# Side-chain changes in a minibinder against a PEP-utilising enzyme mobile domain

The target is a PEP-utilising enzyme mobile domain-containing protein, and the sequence shown may be just one domain of it. Its partner is a helical minibinder of 75 residues.

Target sequence: MSTKILQGLGVSAGVATGSIRQVKGAEDGARFKEGEILVTKITDPTMVIMMNKAAGIVCDIGGMTSHPSIISRELGIPCIVNAKEATIKLKDGQTVSINGTTGEIFLD

Starting binder sequence: PSERLREALEEEGRVIEEVIEALKKAGDPEDIFTFNTLISIANEAVRKLPDNAEEVTKISIKLLRRLLRRVRAKQ

Computed backbone of the complex, before any changes:
């Protein structure tokens, strides 16, 4: 059974399952693996290559018109913003499922 | 490497012109905002990641073509 661990604002529809990858900056791009769930405080333009490889995106802050929201919709990638504590609660290597429609994040 | 980047930038420029033309016909404020956001992101990403400029430009082209298709579907 999956456990809901976080709630944010769903800004790009769809469901994705993948391993968590915490991203702090552009330097993480060399280690970011296709299909990981990108987790960060908020995305910025230097993360566009990683976002293009991501199965899903989760940000601690943001709203309907923030950078992650605009780009994720254009990429067609599920995205949740305003999850508040995602960078604290989600650890690299954990498998999560995210719902970019409902804003729900499930561990396991 | 410089030749491939020049070709990518020329293609991006052509797609940008097509998007601008389509936006003049469709006039959707949300699409105009998205367009300006995509341009700003591509410019900053290329400037900050010069060794990855070709890859960034190809992503930019992909996103601009998706926007173009959406705008044209509204005509």
């Amino acid at each position: 059974m999956s456990t809901k661990i976080l709630q944010g604002l769903g800004v790009s529809a769809g469901v994705a399952t993948g391993s968590i990858r915490q991203v702090k900056g552009a330097e993480d791009g060399a280690r970011f693996k296709e299909g990981e769930i990108l987790v960060t405080k908020i995305t910025d333009p230097t993360m566009v290559i990683m976002m293009n490889k991501a199965a899903g995106i989760v940000c601690d802050i943001g709203g309907m018109t923030s950078h992650p929201s605009i780009i994720s919709r254009e990429l067609g990638i599920p995205c949740i913003v305003n999850a508040k504590e995602a960078t604290i609660k989600l650890k690299d290597g954990q498998t999560v499922s995210i719902n970019g429609t409902t804003g729900e994040i499930f561990l396991d | 490497p410089s030749e491939r980047l020049r070709e990518a930038l020329e293609e991006e420029g052509r797609v940008i012109e097509e998007v601008i033309e389509a936006l003049k016909k469709a006039g959707d404020p949300e699409d105009i905002f998205t367009f300006n956001t995509l341009i700003s992101i591509a410019n900053e990403a290329v400037r900050k990641l010069p060794d990855n400029a070709e890859e960034v430009t190809k992503i930019s082209i992909k996103l601009l073509r998706r926007l173009l298709r959406r705008v044209r579907a509204k005509q």

The site on the target is mostly helical. One stretch presents Pro45, Thr46, Val48, Ile49 and Asn52, and another presents His67, Ile70, Ile71, Glu74 and Leu75, with Thr65 in a nearby loop. The binder meets this mixture of aliphatic and polar groups with its second and third helices and the loop between them.

All structures here are computed, and every effect on binding is a prediction rather than a measurement. Each mutant is made from, and compared with, the parent sequence, meaning the best design up to that point.

## I41N

The mutation I41N replaces an isoleucine in the binder's second helix that lies against target Pro45, His67 and Ile71. Here the change greatly raises predicted binding, and the mutant becomes the parent sequence.

Asn41 still touches target Pro45 and Ile71 and now forms a hydrogen bond with His67. Binder Phe33 also gains contact with target Thr65, and binder Ala45 with target Pro45. The amide probably succeeds by giving the histidine a polar partner, which a hydrocarbon of similar size cannot do.

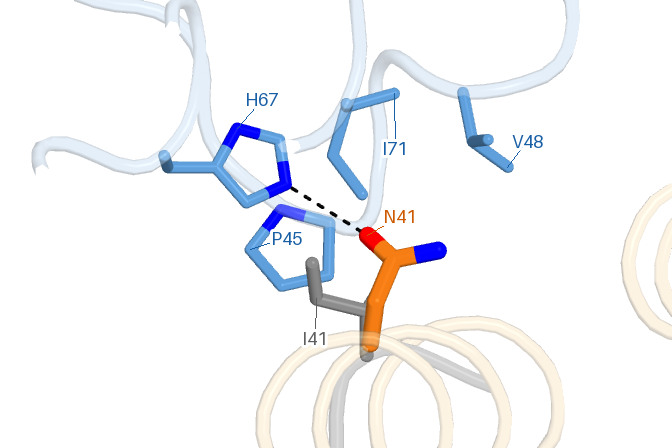
I41N beside target Pro45, Val48, His67 and Ile71, with the old side chain gray, the new one orange and target residues blue. Dashes in these pictures mark polar contacts in a single prediction; the text follows the consensus of the predictions, so the two can differ.

## E3R and L63M

E3R reverses a charge in the first helix, where Glu3 has no lasting target contact, and L63M replaces a third-helix leucine resting on target Glu74 and Leu75. With both mutations, the binder is predicted to rank above the parent sequence, and both are carried forward.

Arg3 makes no lasting contact either, while Met63 keeps the leucine's partners and reaches target Ile71. Binder Thr34 gains contact with target Ile70, and binder Arg66 loses its hydrogen bond to the backbone of target Glu74. Methionine's flexible reach is a plausible cause of the gain, but the two mutations' contributions cannot be separated.

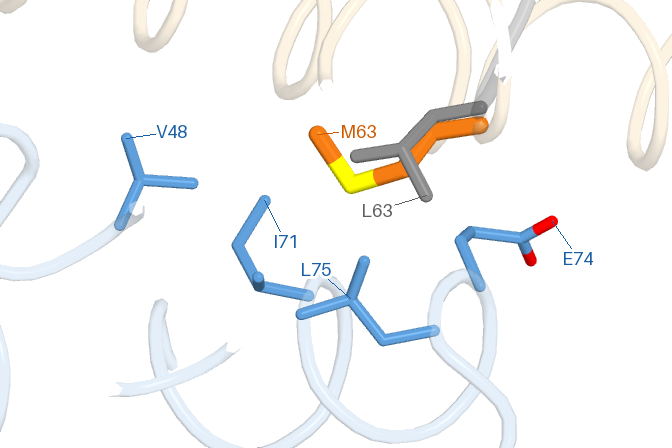
L63M with target Val48, Ile71, Glu74 and Leu75.

## K48L

K48L removes the charge from a second-helix residue that leans on target Thr46. In comparison to the parent sequence, this mutant shows essentially no change in predicted affinity, and it is not kept. Leucine touches the same threonine, suggesting that the contact does not depend on lysine's amino group.

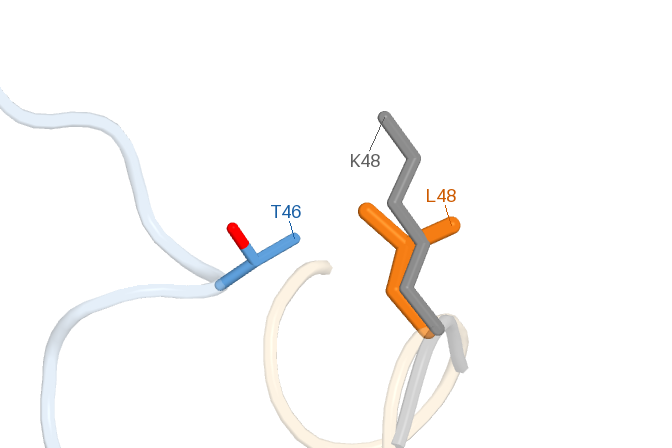
K48L with target Thr46.

## V46R

V46R places arginine in the second helix, where Val46 has no persistent contact with the target. Carrying V46R, the design is expected to bind more strongly than the parent sequence, which it replaces. Arg46 also lacks a persistent target partner, so the contacts do not explain the gain.

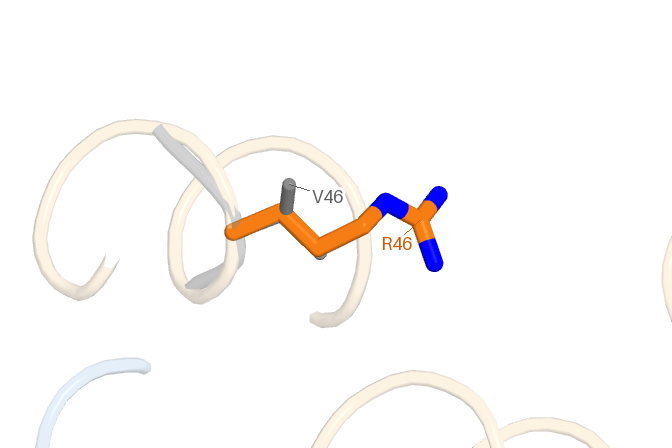
V46R, with no target residue close enough to be drawn.

## T37I

T37I exchanges one beta-branched residue for another in the second helix, where Thr37 meets target Ile70. In short, binding is predicted to stay about the same, and threonine remains. Isoleucine meets the same residue and finds no new partner, so its added hydrocarbon apparently brings little.

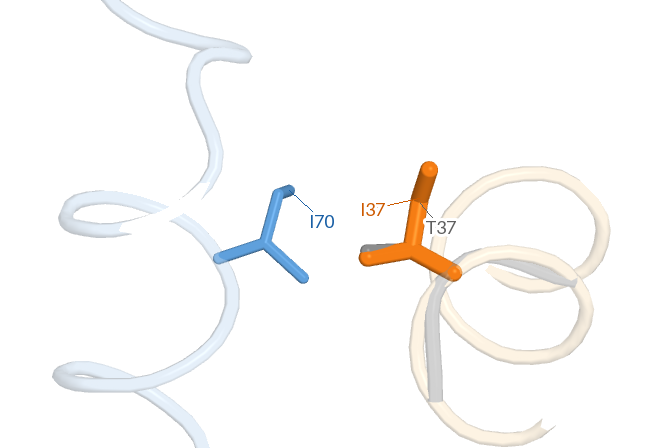
T37I with target Ile70.

## E44D

E44D shortens an acidic side chain of the second helix that lies against target Pro45. Introducing it leaves the computed affinity about level, and the parent sequence stands. Aspartate still reaches the proline, so glutamate's extra methylene seems dispensable.

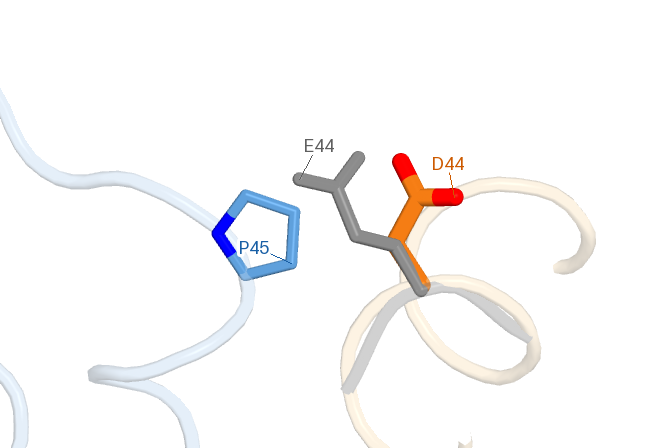
E44D with target Pro45.

## A45L and L67P

A45L enlarges a second-helix alanine that touches target Pro45, while L67P replaces a third-helix leucine that only grazes target Glu74. Here the pair sharply lowers predicted binding and is discarded.

Leu45 contacts target Thr46 and Val48 instead of Pro45, and binder Pro67 settles against target Glu74. Binder Phe33, Asn41 and Lys48 lose their respective contacts with target Thr65, Ile71 and Thr46. The leucine may crowd the interface, and proline, lacking a backbone amide hydrogen, may disturb its helix. This mutant alone cannot apportion the loss.

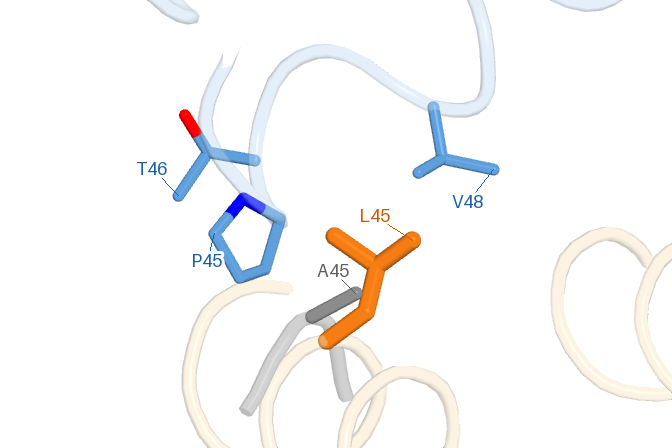
A45L with target Pro45, Thr46 and Val48.

## I59W and M63I

I59W and M63I both alter the third helix, where Ile59 contacts target Val48, Ile49 and Asn52, and Met63 contacts target Ile71, Glu74 and Leu75. With these mutations, the binder is predicted to rank far below the parent sequence, and neither is retained.

Trp59 trades target Ile49 for Ile71, which binder Ile63 fails to reach. Binder Asn41 gains a hydrogen bond to the backbone of target Pro45, and binder Leu49 meets target Ala26. However, binder Leu38, Asn41 and Ala45 part from target Glu74, Ile71 and Pro45, respectively. The bulky indole, the shorter branched residue at 63, or both may shift how the helices sit.

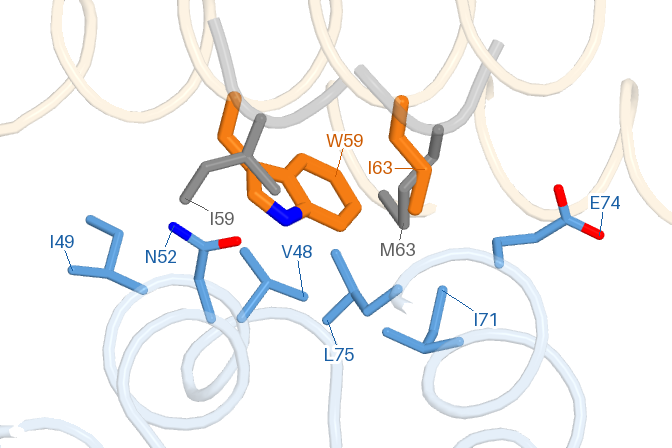
I59W and M63I with target Val48, Ile49, Asn52, Ile71, Glu74 and Leu75.

## A45I

A45I puts a branched side chain where the binder's alanine meets target Pro45. In comparison to the parent sequence, the mutant shows a large loss of predicted affinity, so alanine stays.

Ile45 keeps the proline contact and adds target Val48, but binder Phe33, Asn41 and Lys48 again lose touch with target Thr65, Ile71 and Thr46. These losses run along the second helix, suggesting that extra bulk props it away from the target.

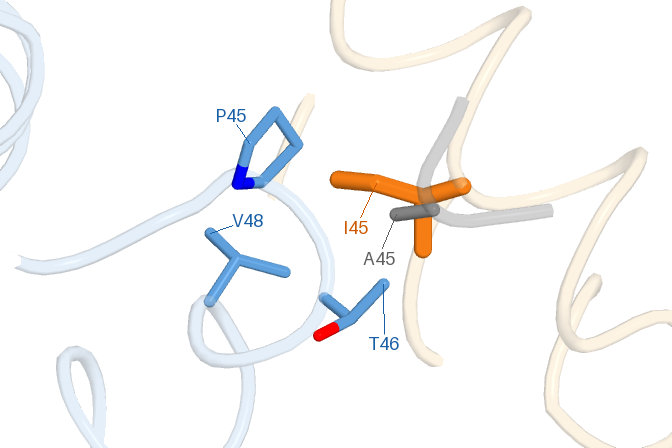
A45I with target Pro45, Thr46 and Val48.

## M63Q

M63Q substitutes a polar side chain of similar length for the methionine lying across target Ile71, Glu74 and Leu75. Carrying M63Q, the design is expected to bind more weakly than the parent sequence and is set aside.

Gln63 still touches target Glu74 and Leu75 and forms a hydrogen bond to the backbone of Ile71. That bond probably does not repay the cost of removing water from an amide among aliphatic neighbors.

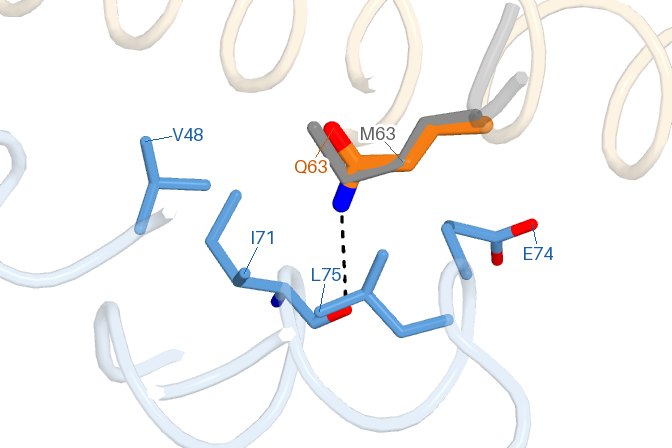
M63Q with target Val48, Ile71, Glu74 and Leu75.

## L67A

L67A trims the third-helix leucine that brushes target Glu74. The prediction, in brief, is no real change in binding, and leucine is retained. Ala67 forms a hydrogen bond to that glutamate through its backbone, and the larger side chain appears to contribute little.

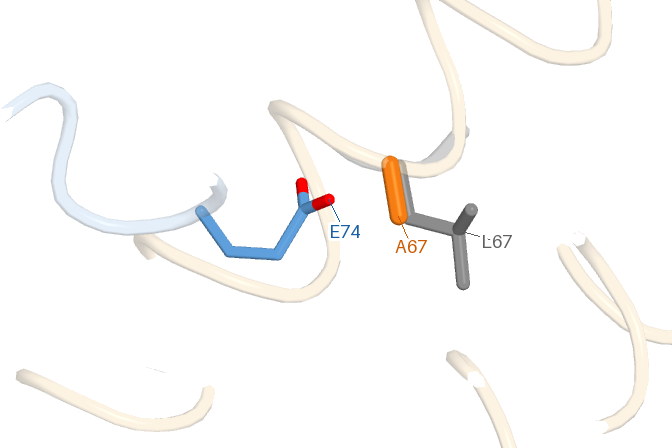
L67A with target Glu74.

## F33W and L38F

F33W and L38F enlarge two second-helix residues: Phe33, which touches target Thr65 and Ile70, and Leu38, which touches target Glu74. Introducing them greatly decreases the computed affinity, and the parent sequence stands.

Trp33 keeps only target Ile70, whereas Phe38 spreads over target Ile70, Ile71 and Glu74. Binder Thr34 loses contact with target Glu74, and binder Arg66 moves its hydrogen bond from the backbone of target Arg73 to that of Glu74. The added aromatic bulk may distort the fit, though neither mutation is tested alone.

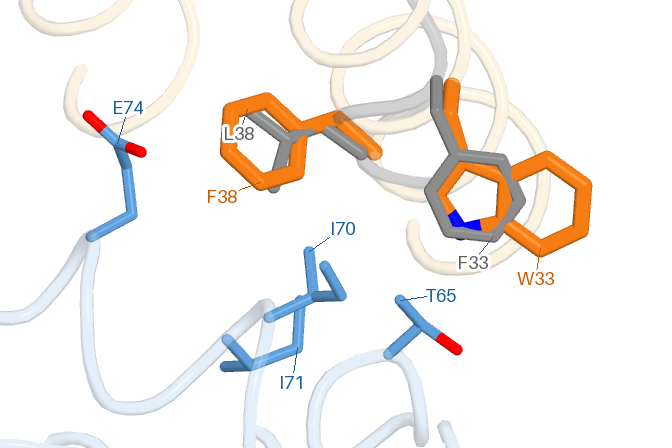
F33W and L38F with target Thr65, Ile70, Ile71 and Glu74.

## I59N and K62L

In the third helix, I59N replaces the isoleucine covering target Val48, Ile49 and Asn52, and K62L replaces a lysine hydrogen-bonded to that same asparagine. Here the mutations lower modelled binding by a wide margin, and both are dropped.

Asn59 forms a hydrogen bond with target Asn52 but gives up Val48 and Ile49. Leu62 only skims target Asn52 and Leu75, and binder Arg66 loses its bond to the backbone of target Arg73. Lost nonpolar contact at position 59 is a plausible cause, although K62L may contribute.

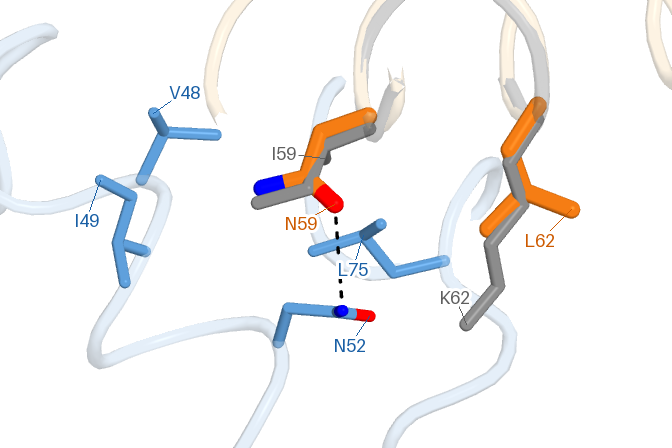
I59N and K62L with target Val48, Ile49, Asn52 and Leu75.

## K48H

K48H installs an imidazole ring where the binder's lysine rests on target Thr46. With K48H, the binder is predicted to rank alongside the parent sequence, which is retained. Histidine preserves the contact, as leucine does, so this position seems to accept quite different chemistries.

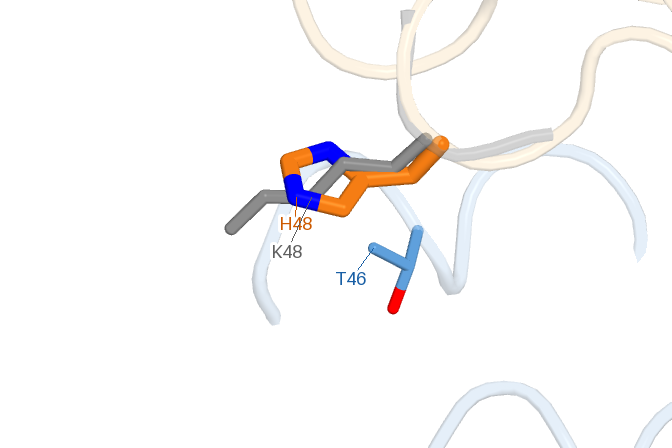
K48H with target Thr46.

## K62T

K62T shortens the third-helix residue that donates a hydrogen bond to target Asn52. In comparison to the parent sequence, the mutant shows about the same computed affinity and is not adopted.

Thr62 has no lasting target contact, so the lysine's bond appears to be worth little, perhaps because water can replace it. This points toward I59N as the main liability in the I59N and K62L pair, without proving it.

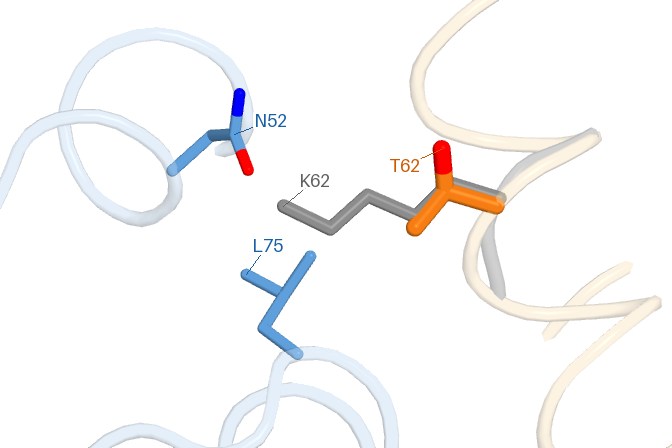
K62T with target Asn52 and Leu75.

## F33E

F33E puts a carboxylate in place of the second-helix ring that touches target Thr65 and Ile70. Carrying F33E, the design is expected to bind much like the parent sequence, and phenylalanine stays. Glu33 keeps target Thr65 and loses Ile70, which suggests that the aromatic contact is not essential.

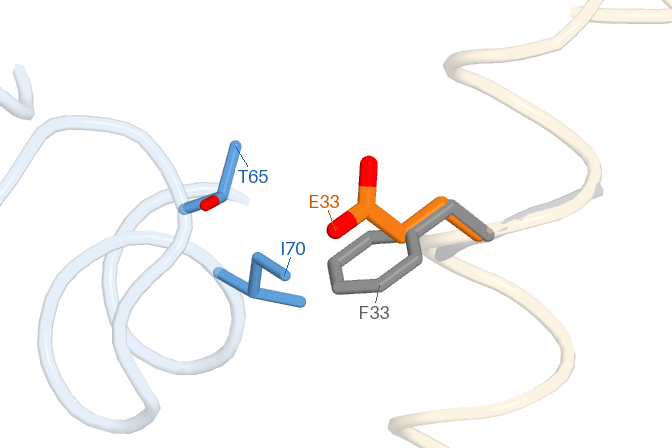
F33E with target Thr65 and Ile70.

## A45L

A45L, now on its own, replaces the binder's alanine next to target Pro45. Put briefly, predicted binding is far worse, and the mutation is rejected.

Leu45 again meets target Thr46 and Val48 instead of Pro45. Binder Lys62 gains contact with target Leu75, but binder Lys48 and Leu49 lose target Thr46, and binder Ile59 loses target Val48. Leucine thus suffices for a large predicted loss without L67P. Together with A45I, this implies that there is room here for only a small side chain.

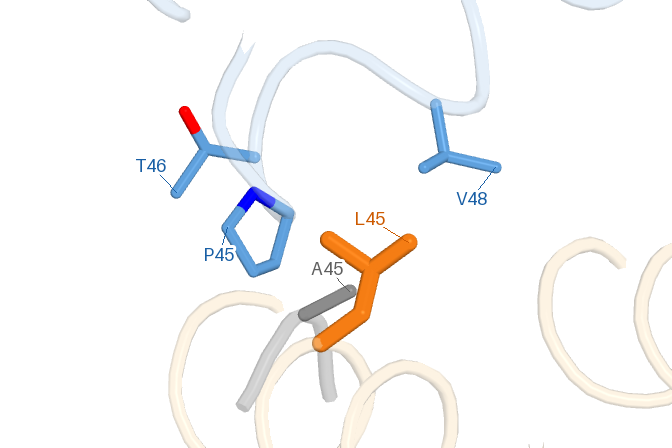
A45L with target Pro45, Thr46 and Val48.

## The design carrying E3R, I41N, V46R and L63M

The best design overall combines E3R, I41N, V46R and L63M. It is predicted to bind far better than the starting sequence, and its interface is modelled with confidence.

Final binder sequence: PSRRLREALEEEGRVIEEVIEALKKAGDPEDIFTFNTLISNANEARRKLPDNAEEVTKISIKMLRRLLRRVRAKQ

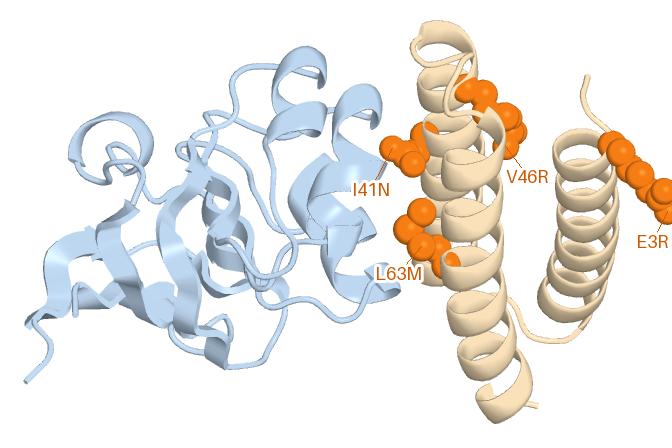
The final complex, with the target pale blue, the binder pale orange and the side chains changed by E3R, I41N, V46R and L63M as orange spheres.

## What the target asks of a binder

The predictions favor a close fit along the binder's second helix, with asparagine at position 41 to form a hydrogen bond with target His67 and a small residue, alanine, at 45 against target Pro45. On the third helix they favor nonpolar side chains: methionine at 63, spanning target Ile71, Glu74 and Leu75, and probably isoleucine at 59 over target Val48 and Ile49, although position 59 is varied only in double mutants. Arginine at binder position 46 is also favored, for reasons the contacts do not reveal.

Binder positions 33, 37, 44, 48, 62 and 67 each accept at least one substitution with little predicted effect. The salt bridge from binder Arg70 to target Glu74 is present in both the starting and final designs, but its value is untested.

The predictions argue against bulk at binder position 45 and glutamine at 63. Less directly, they argue against tryptophan or asparagine at 59 and against enlarging 33 and 38 together. They favor a polar group facing the target's histidine, nonpolar cover for its aliphatic residues, and side chains small enough to leave neighboring contacts intact.